# Side-chain edits in a minibinder against an ABC transporter domain-containing protein

A surface that mixes hydrocarbon, hydrogen-bonding and charged groups poses a matching problem: a binder must cover the nonpolar parts without leaving polar groups buried and unpaired. The target, an ABC transporter domain-containing protein, presents such a surface at a largely helical site.

Target sequence: MSDYLINVSFDTRVTKTTRTLEVAESFGLGMDDNQFTLYDNLPVKIDQGDVVYITGQSGSGKSVILRELQRLMKDEGKTVASIDDITFDDDKNVIDQVGKTTAEALSLLSMAGLNDAYLFIRKPSEMSDGQRYRLKIAKLIESGANVWAADEFGAVLDRVTAQAVTSNFQRAARKIGATVMVATTHEDLINALRPGITITKHYKERVKVDYATEG

Starting 90-residue minibinder: MFEVKVTLNGGKTQTQTKTMKDDDLVTFDLKDPKNKSKSYIVVVDAFDGIITVYTYLTDEKEKSITLLEQKVYNLADVEGKTLTLNIESN

Predicted starting complex, target first:
Amino acid sequence: MSDYLINVSFDTRVTKTTRTLEVAESFGLGMDDNQFTLYDNLPVKIDQGDVVYITGQSGSGKSVILRELQRLMKDEGKTVASIDDITFDDDKNVIDQVGKTTAEALSLLSMAGLNDAYLFIRKPSEMSDGQRYRLKIAKLIESGANVWAADEFGAVLDRVTAQAVTSNFQRAARKIGATVMVATTHEDLINALRPGITITKHYKERVKVDYATEG
Amino acid sequence: MFEVKVTLNGGKTQTQTKTMKDDDLVTFDLKDPKNKSKSYIVVVDAFDGIITVYTYLTDEKEKSITLLEQKVYNLADVEGKTLTLNIESN
């Protein structure tokens, strides 16, 4: 069990960009301050294996929460991996780049929601976006990371596929005991994700943390 | 909780048994007694009250994978019991 305190402040010499201005406005901050604080000792209790859903409007500060939690968990000694950073070799067949044995590969791919044998002997360049997302889940499982992070999860997918992939993602995490943190503007993934912790940040509002009573 | 019992026939009979519950995935790897480069790999995946069983024939020498069979069961039908799966080797 870990209590995390989220503290995020920026130096006033931060380069003014569309993103930094959007963040400042979402917190009601002026860009001329010597230092402006986005979060000051925001407590979040996250146990290993919890599923965390971070939601709110675009530009509200969700990604900041997600990044700071990842940093705190890395500092605590946890292995953190973002699905957004997972890569694969487009010139290799799927089965040749997942797992150490064929049995392990089939287990990893099945946990990720890929069970079609014709895909296993194909290259990632021959897969749909949803299939490639599932392949990233398989490689994430293989990485052994105990914390999985995703920013704007499934945003590039049609909504039915996004829900299916989200279900695969949290299901895989539950099977191996990984902690999941997903940030997205979309609220249509909550039933697929089944979060025990919901962090809500709306534009110009304080963050709200809700804990599910049934875990 | 239920048991999954996988039997490979067609030579010396091989049986493996594992216990699982909903939201589990278990994998069986049964070597072909006549060809050590071949394995029958059974993936049993329980999710949301549905059990899906994938039976693959793999050949490490030929680098081939064939889905032999896909079956679906209801968890309610096997809870507290044994799900028996039989594979016939060629």
């Amino acid at each position: 069990m870990s209590d995390y305190l989220i503290n995020v402040s920026f130096d006033t010499r931060v380069t003014k960009t569309t993103r930094t201005l959007e963040v400042a406005e979402s917190f009601g901050l002026g860009m001329d301050d010597n230092q402006f604080t986005l979060y000051d000792n925001l407590p979040v209790k996250i146990d290993q294996g919890d599923v965390v859903y971070i939601t709110g409007q675009s530009g509200s500060g969700k990604s900041v929460i997600l990044r700071e939690l990842q940093r705190l968990m890395k500092d605590e000694g946890k292995t953190v991996a973002s699905i957004d950073d997972i890569t694969f070799d487009d010139d290799k067949n799927v089965i040749d780049q997942v797992g150490k044995t064929t049995a392990e590969a089939l287990s990893l791919l099945s946990m990720a929601g890929l069970n079609d044998a014709y895909l296993f002997i194909r290259k990632p360049s021959e897969m749909s976006d949803g299939q490639r997302y599932r392949l990233k889940i398989a490689k994430l499982i293989e990485s052994g990371a105990n914390v999985w992070a995703a920013d704007e999860f499934g945003a590039v997918l049609d909504r039915v596929t996004a829900q299916a992939v989200t279900s695969n993602f949290q299901r895989a995490a539950r099977k191996i005991g990984a902690t999941v943190m997903v940030a997205t503007t979309h609220e249509d993934l909550i039933n697929a994700l089944r979060p025990g912790i919901t962090i809500t940040k709306h534009y110009k509002e304080r963050v709200k943390v809700d804990y599910a009573t049934e875990g | 909780m239920f048991e999954v019992k996988v039997t490979l026939n067609g030579g010396k009979t091989q049986t493996q048994t594992k216990t699982m519950k909903d939201d589990d995935l278990v994998t069986f790897d049964l070597k072909d007694p006549k060809n050590k480069s071949k394995s029958y790999i059974v993936v049993v995946d329980a999710f949301d009250g549905i059990i899906t069983v994938y039976t693959y024939l793999t050949d490490e020498k030929e680098k081939s994978i064939t889905l032999l069979e896909q079956k679906v069961y209801n968890l309610a039908d096997v809870e507290g019991k044994t799900l028996t799966l039989n594979i016939e080797s060629n």

All structures and binding effects described here are computed, and none is measured in the laboratory. Each candidate makes one edit to the binder and is compared with the current lead, the best design up to that point.

## 1. E60K

E60K reverses the charge of a binder loop residue that has no persistent contact with the target. Incorporating it is predicted to leave affinity about the same, and the starting design remains the current lead. K60 also finds no lasting partner, which probably explains why the charge matters little.

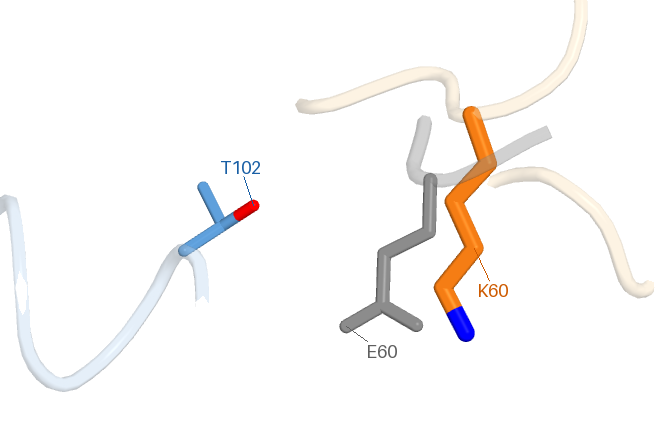
E60K near target T102, with the old side chain in gray, the new one in orange and the target in blue. Only one of the repeated predictions is pictured each time, with dashes for its possible hydrogen bonds; only those that persist from model to model count as bonds in the text.

## 2. V43M

V43M lengthens a side chain on binder strand 4 that only grazes target L106 and S110. In this binder, the edit is a large predicted setback and is not kept. The candidate cannot be placed reliably on the target, so its contacts are unknown. Methionine may be too long for the space, and it lacks the β-branching that suits valine to a strand.

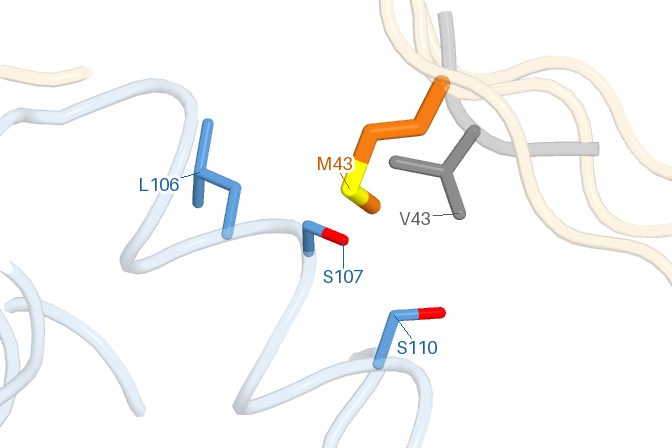
V43M with target L106, S107 and S110.

## 3. F47D

F47D substitutes a carboxylate for the strand 4 aromatic ring that rests against target R171. Compared with the current lead, it is predicted to reduce affinity sharply, and F47 stays. No dependable bound arrangement emerges. Although aspartate could in principle pair with arginine, the lost nonpolar surface probably matters more.

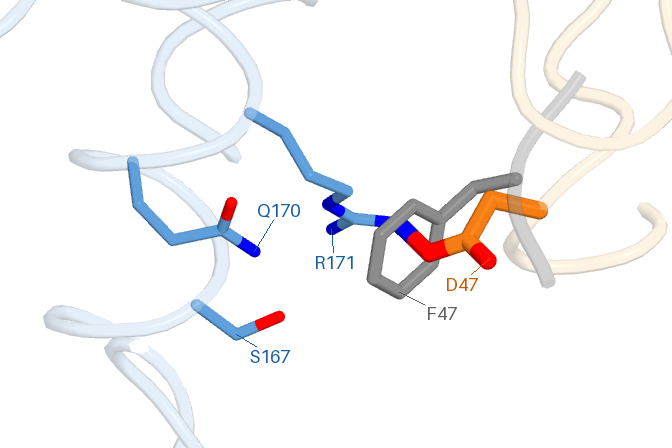
F47D with target S167, Q170 and R171.

## 4. F47R

F47R replaces the same ring, beside target R171, with a long cationic side chain. It leaves a weaker predicted binder and is set aside.

R47 still lies against R171 and forms a hydrogen bond to target N168. Binder D24 gains a salt bridge to target K175, and new backbone hydrogen bonds reach K175 and R171, while binder I41 loses target T102. Repulsion between the neighboring arginines plausibly outweighs the gains.

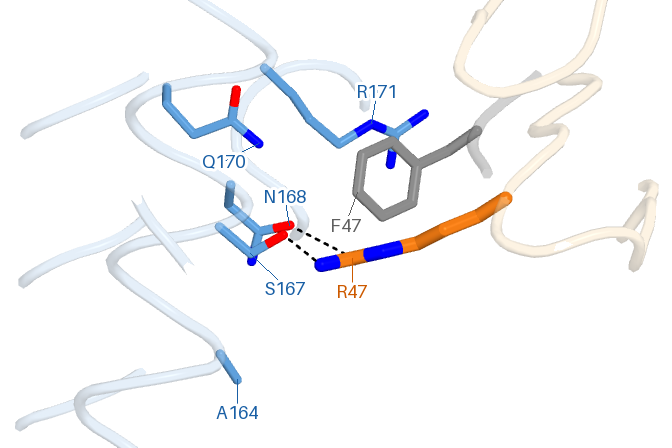
F47R with target S167, N168, Q170 and R171.

## 5. E60R

The edit modeled here is E60R, at the loop glutamate that lacks a stable target partner. It appears to leave predicted binding unaffected, so the current lead stands. Like lysine, arginine makes no sustained contact, consistent with a position outside the interface.

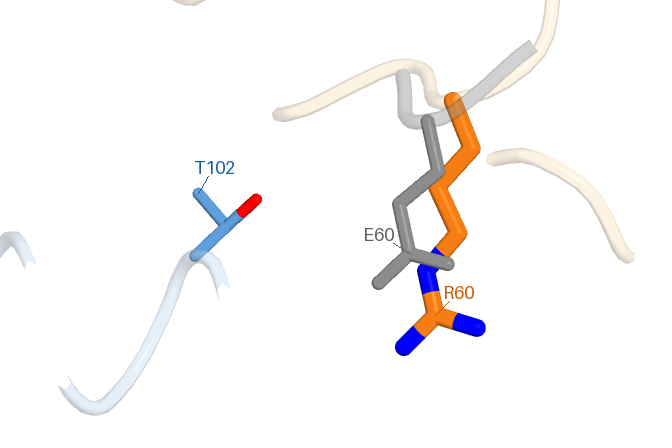
E60R near target T102.

## 6. T52N

T52N exchanges a strand 5 threonine, which does not consistently touch the target, for an amide side chain. Incorporating it is predicted to boost affinity, and this candidate becomes the current lead. N52 has no steady partner on the target either, so the contacts do not explain the gain.

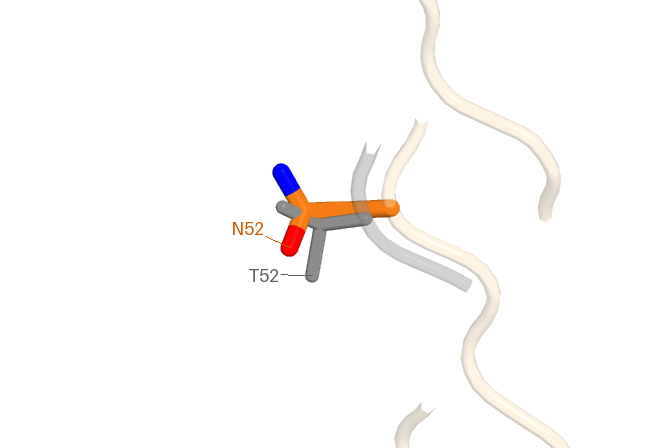
T52N, with no target residue close enough to be drawn.

## 7. I41V

I41V trims a carbon from a strand 4 side chain seated against target T102, A103 and L106. The edit is roughly neutral for computed binding and is not carried forward. V41 gives up T102 but retains A103 and L106, suggesting that these nonpolar contacts are sufficient here.

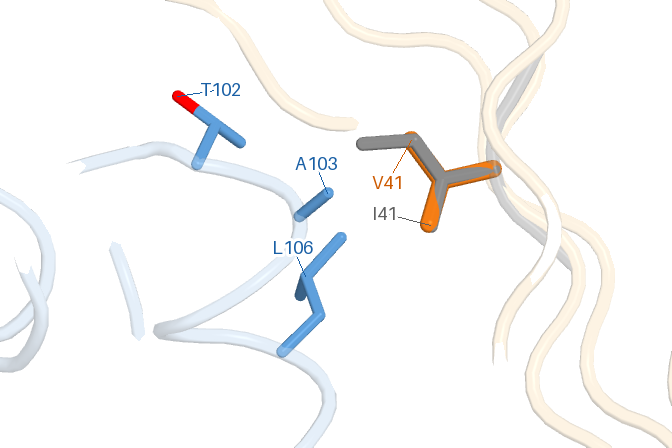
I41V with target T102, A103 and L106.

## 8. D48N

D48N neutralizes a binder loop aspartate that has no persistent target contact in the current lead. It is predicted to reduce affinity, and D48 is retained. N48 gains no partner, while binder V43 loses its contact with target L106. The effect may be indirect, through loop shape or a weaker attraction to the site's basic residues.

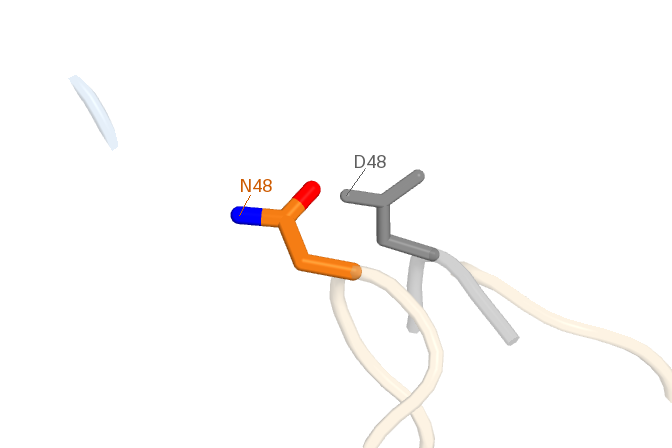
D48N, with no target residue near enough to appear.

## 9. Y54Q

Y54Q replaces a strand 5 tyrosine that both leans on target N115 and forms a hydrogen bond with it. The candidate is a much weaker predicted binder and is discarded.

Q54 still touches N115, now bonding to its backbone. Binder Y56, however, loses its own bond to that backbone and its contact with target A117. Binder V43 also parts from target L106, although binder I65 gains target T102. The rigid ring probably supports the surrounding interface in a way that flexible glutamine cannot.

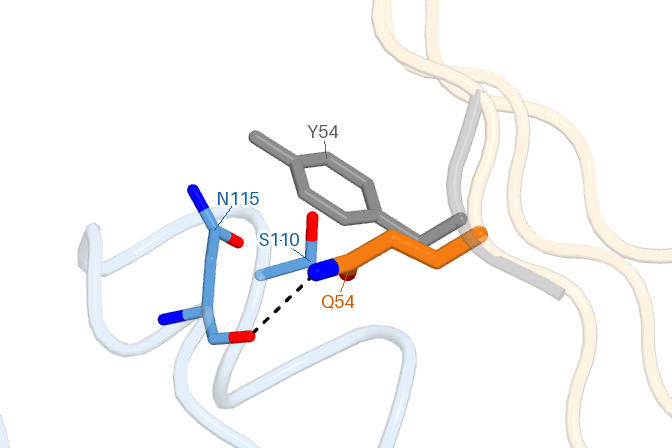
Y54Q with target S110 and N115.

## 10. T66V

This candidate models T66V, which swaps a hydroxyl for a methyl on strand 6, in marginal contact with target A117. Predicted binding appears essentially unchanged, and T66 stays. V66 brushes A117 just as lightly, so the added hydrocarbon probably buries little surface.

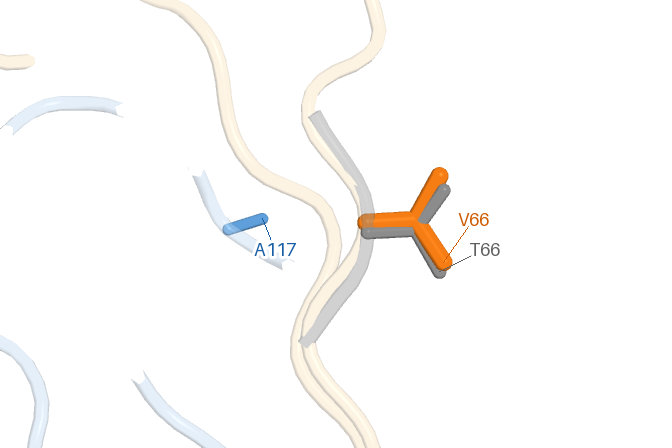
T66V beside target A117.

## 11. D45N

D45N removes the charge from a strand 4 aspartate that forms salt bridges with target R171 and K175. Incorporating it is expected to reduce affinity greatly, and the current lead is unchanged.

A hydrogen bond from N45 to R171 replaces the salt bridges. Binder L25 and V43 lose target S107 and L106, respectively, and binder Y54 loses its hydrogen bond to target N115, while binder I65 picks up target T102. Because aspartate and asparagine are similar in size, the missing charge is the likely cause.

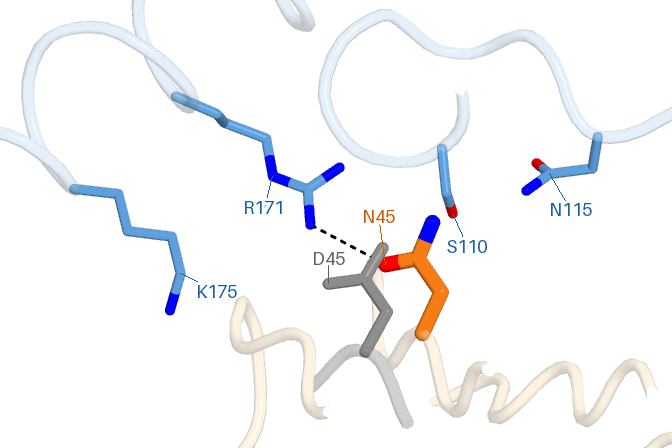
D45N with target S110, N115, R171 and K175.

## 12. V43I

V43I adds a carbon to the strand 4 valine, which in the current lead rests against target L106. The edit is a predicted improvement for binding and joins T52N in the current lead. I43 contacts both L106 and target S110. Unlike the longer methionine, tried in the starting design, isoleucine seems to fill the space while preserving a compact, β-branched shape.

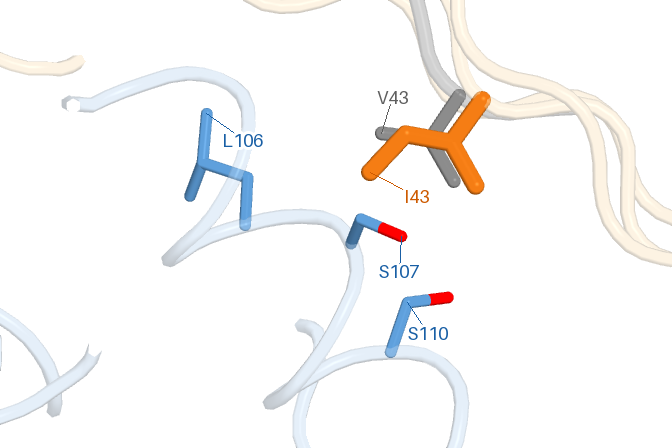
V43I with target L106, S107 and S110.

## 13. F47L

F47L puts a smaller, aliphatic side chain in place of the ring lying against target R171. Compared with the current lead, it is predicted to enhance affinity, and it is carried forward.

L47 touches target N168 as well as R171. The backbones of binder D24 and A46 gain hydrogen bonds to R171, and D24 takes over the salt bridge to target K175 from binder D45. A46 loses its backbone bond to K175, and binder L25 loses target S107. Leucine may let this region settle more favorably while remaining nonpolar, unlike aspartate or arginine.

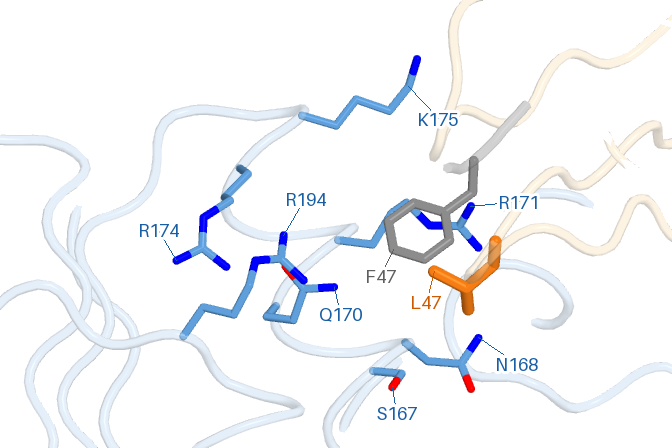
F47L with target residues including N168, R171 and K175.

## 14. D29E

D29E extends a strand 3 acidic side chain that only skims target A103. It leaves an about equally good predicted binder and is not adopted. E29 makes the same slight contact, and alanine offers no charge for the longer side chain to pair with.

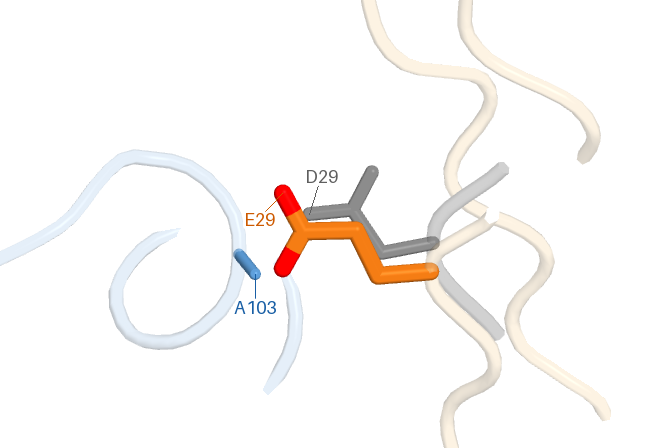
D29E beside target A103.

## 15. D48N

D48N is modeled again, now in a lead whose D48 forms a hydrogen bond with target S167. It appears to impair predicted binding severely and is rejected.

The binder shifts on the target, and N48 bonds instead to target N168 and the backbone of S110. Target R171 loses its salt bridge with binder D45 and its bonds to the backbones of binder D24 and A46. New contacts from binder L25, D45 and N52 to target S107, S110 and N115, respectively, apparently do not compensate. Since D48N is unfavorable with or without the S167 bond, the charge itself may help position the binder.

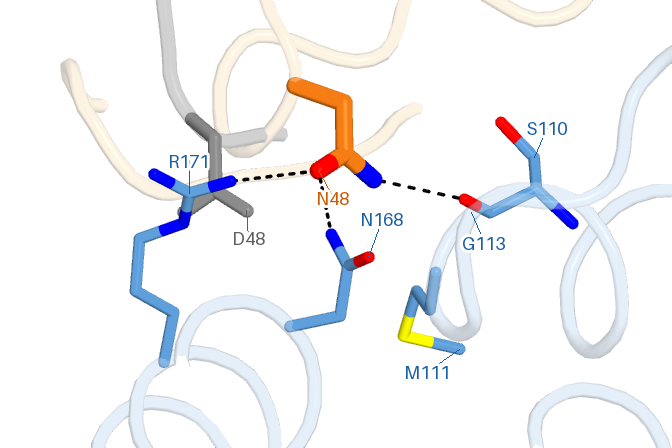
D48N, with the old binder laid onto the new pose, near target S110, M111, G113, N168 and R171.

## Final design and target preferences

The best design overall is T52N/V43I/F47L, which is predicted to bind far better than the starting design, with a confidently modeled interface.

Final sequence: MFEVKVTLNGGKTQTQTKTMKDDDLVTFDLKDPKNKSKSYIVIVDALDGIINVYTYLTDEKEKSITLLEQKVYNLADVEGKTLTLNIESN

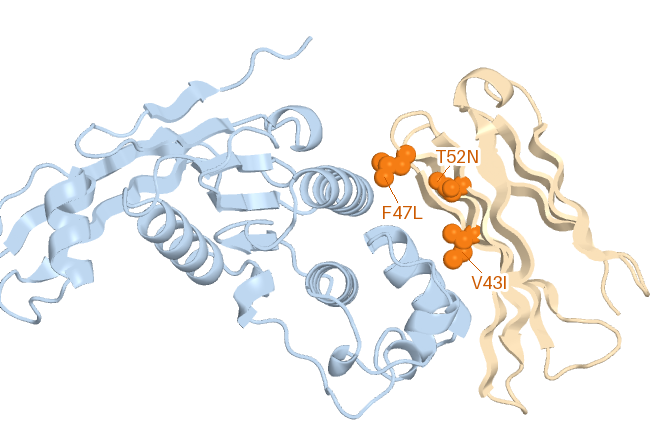
The whole final complex, with the target in pale blue, the binder in pale orange and the side chains that differ from the start as orange spheres.

The predictions favor binder strands that lay compact nonpolar side chains against the target's helices. Binder position 41 accepts isoleucine or valine over target A103 and L106, position 43 does best with isoleucine against L106 and S110, and position 47 with leucine against N168 and R171. Binder L25, Y56, T58 and I65 extend the contact surface, although no edit tests them.

Among the binder's polar residues, the predictions favor tyrosine at 54 beside target N115, aspartate at 45 to pair with target R171, and aspartate at 48 near target S167. Asparagine is preferred to threonine at 52 for no evident contact reason, while the edits at 29, 60 and 66 make little difference. The predictions disfavor methionine at 43, either charge at 47, glutamine at 54, and neutral amides in place of the carboxylates at 45 and 48.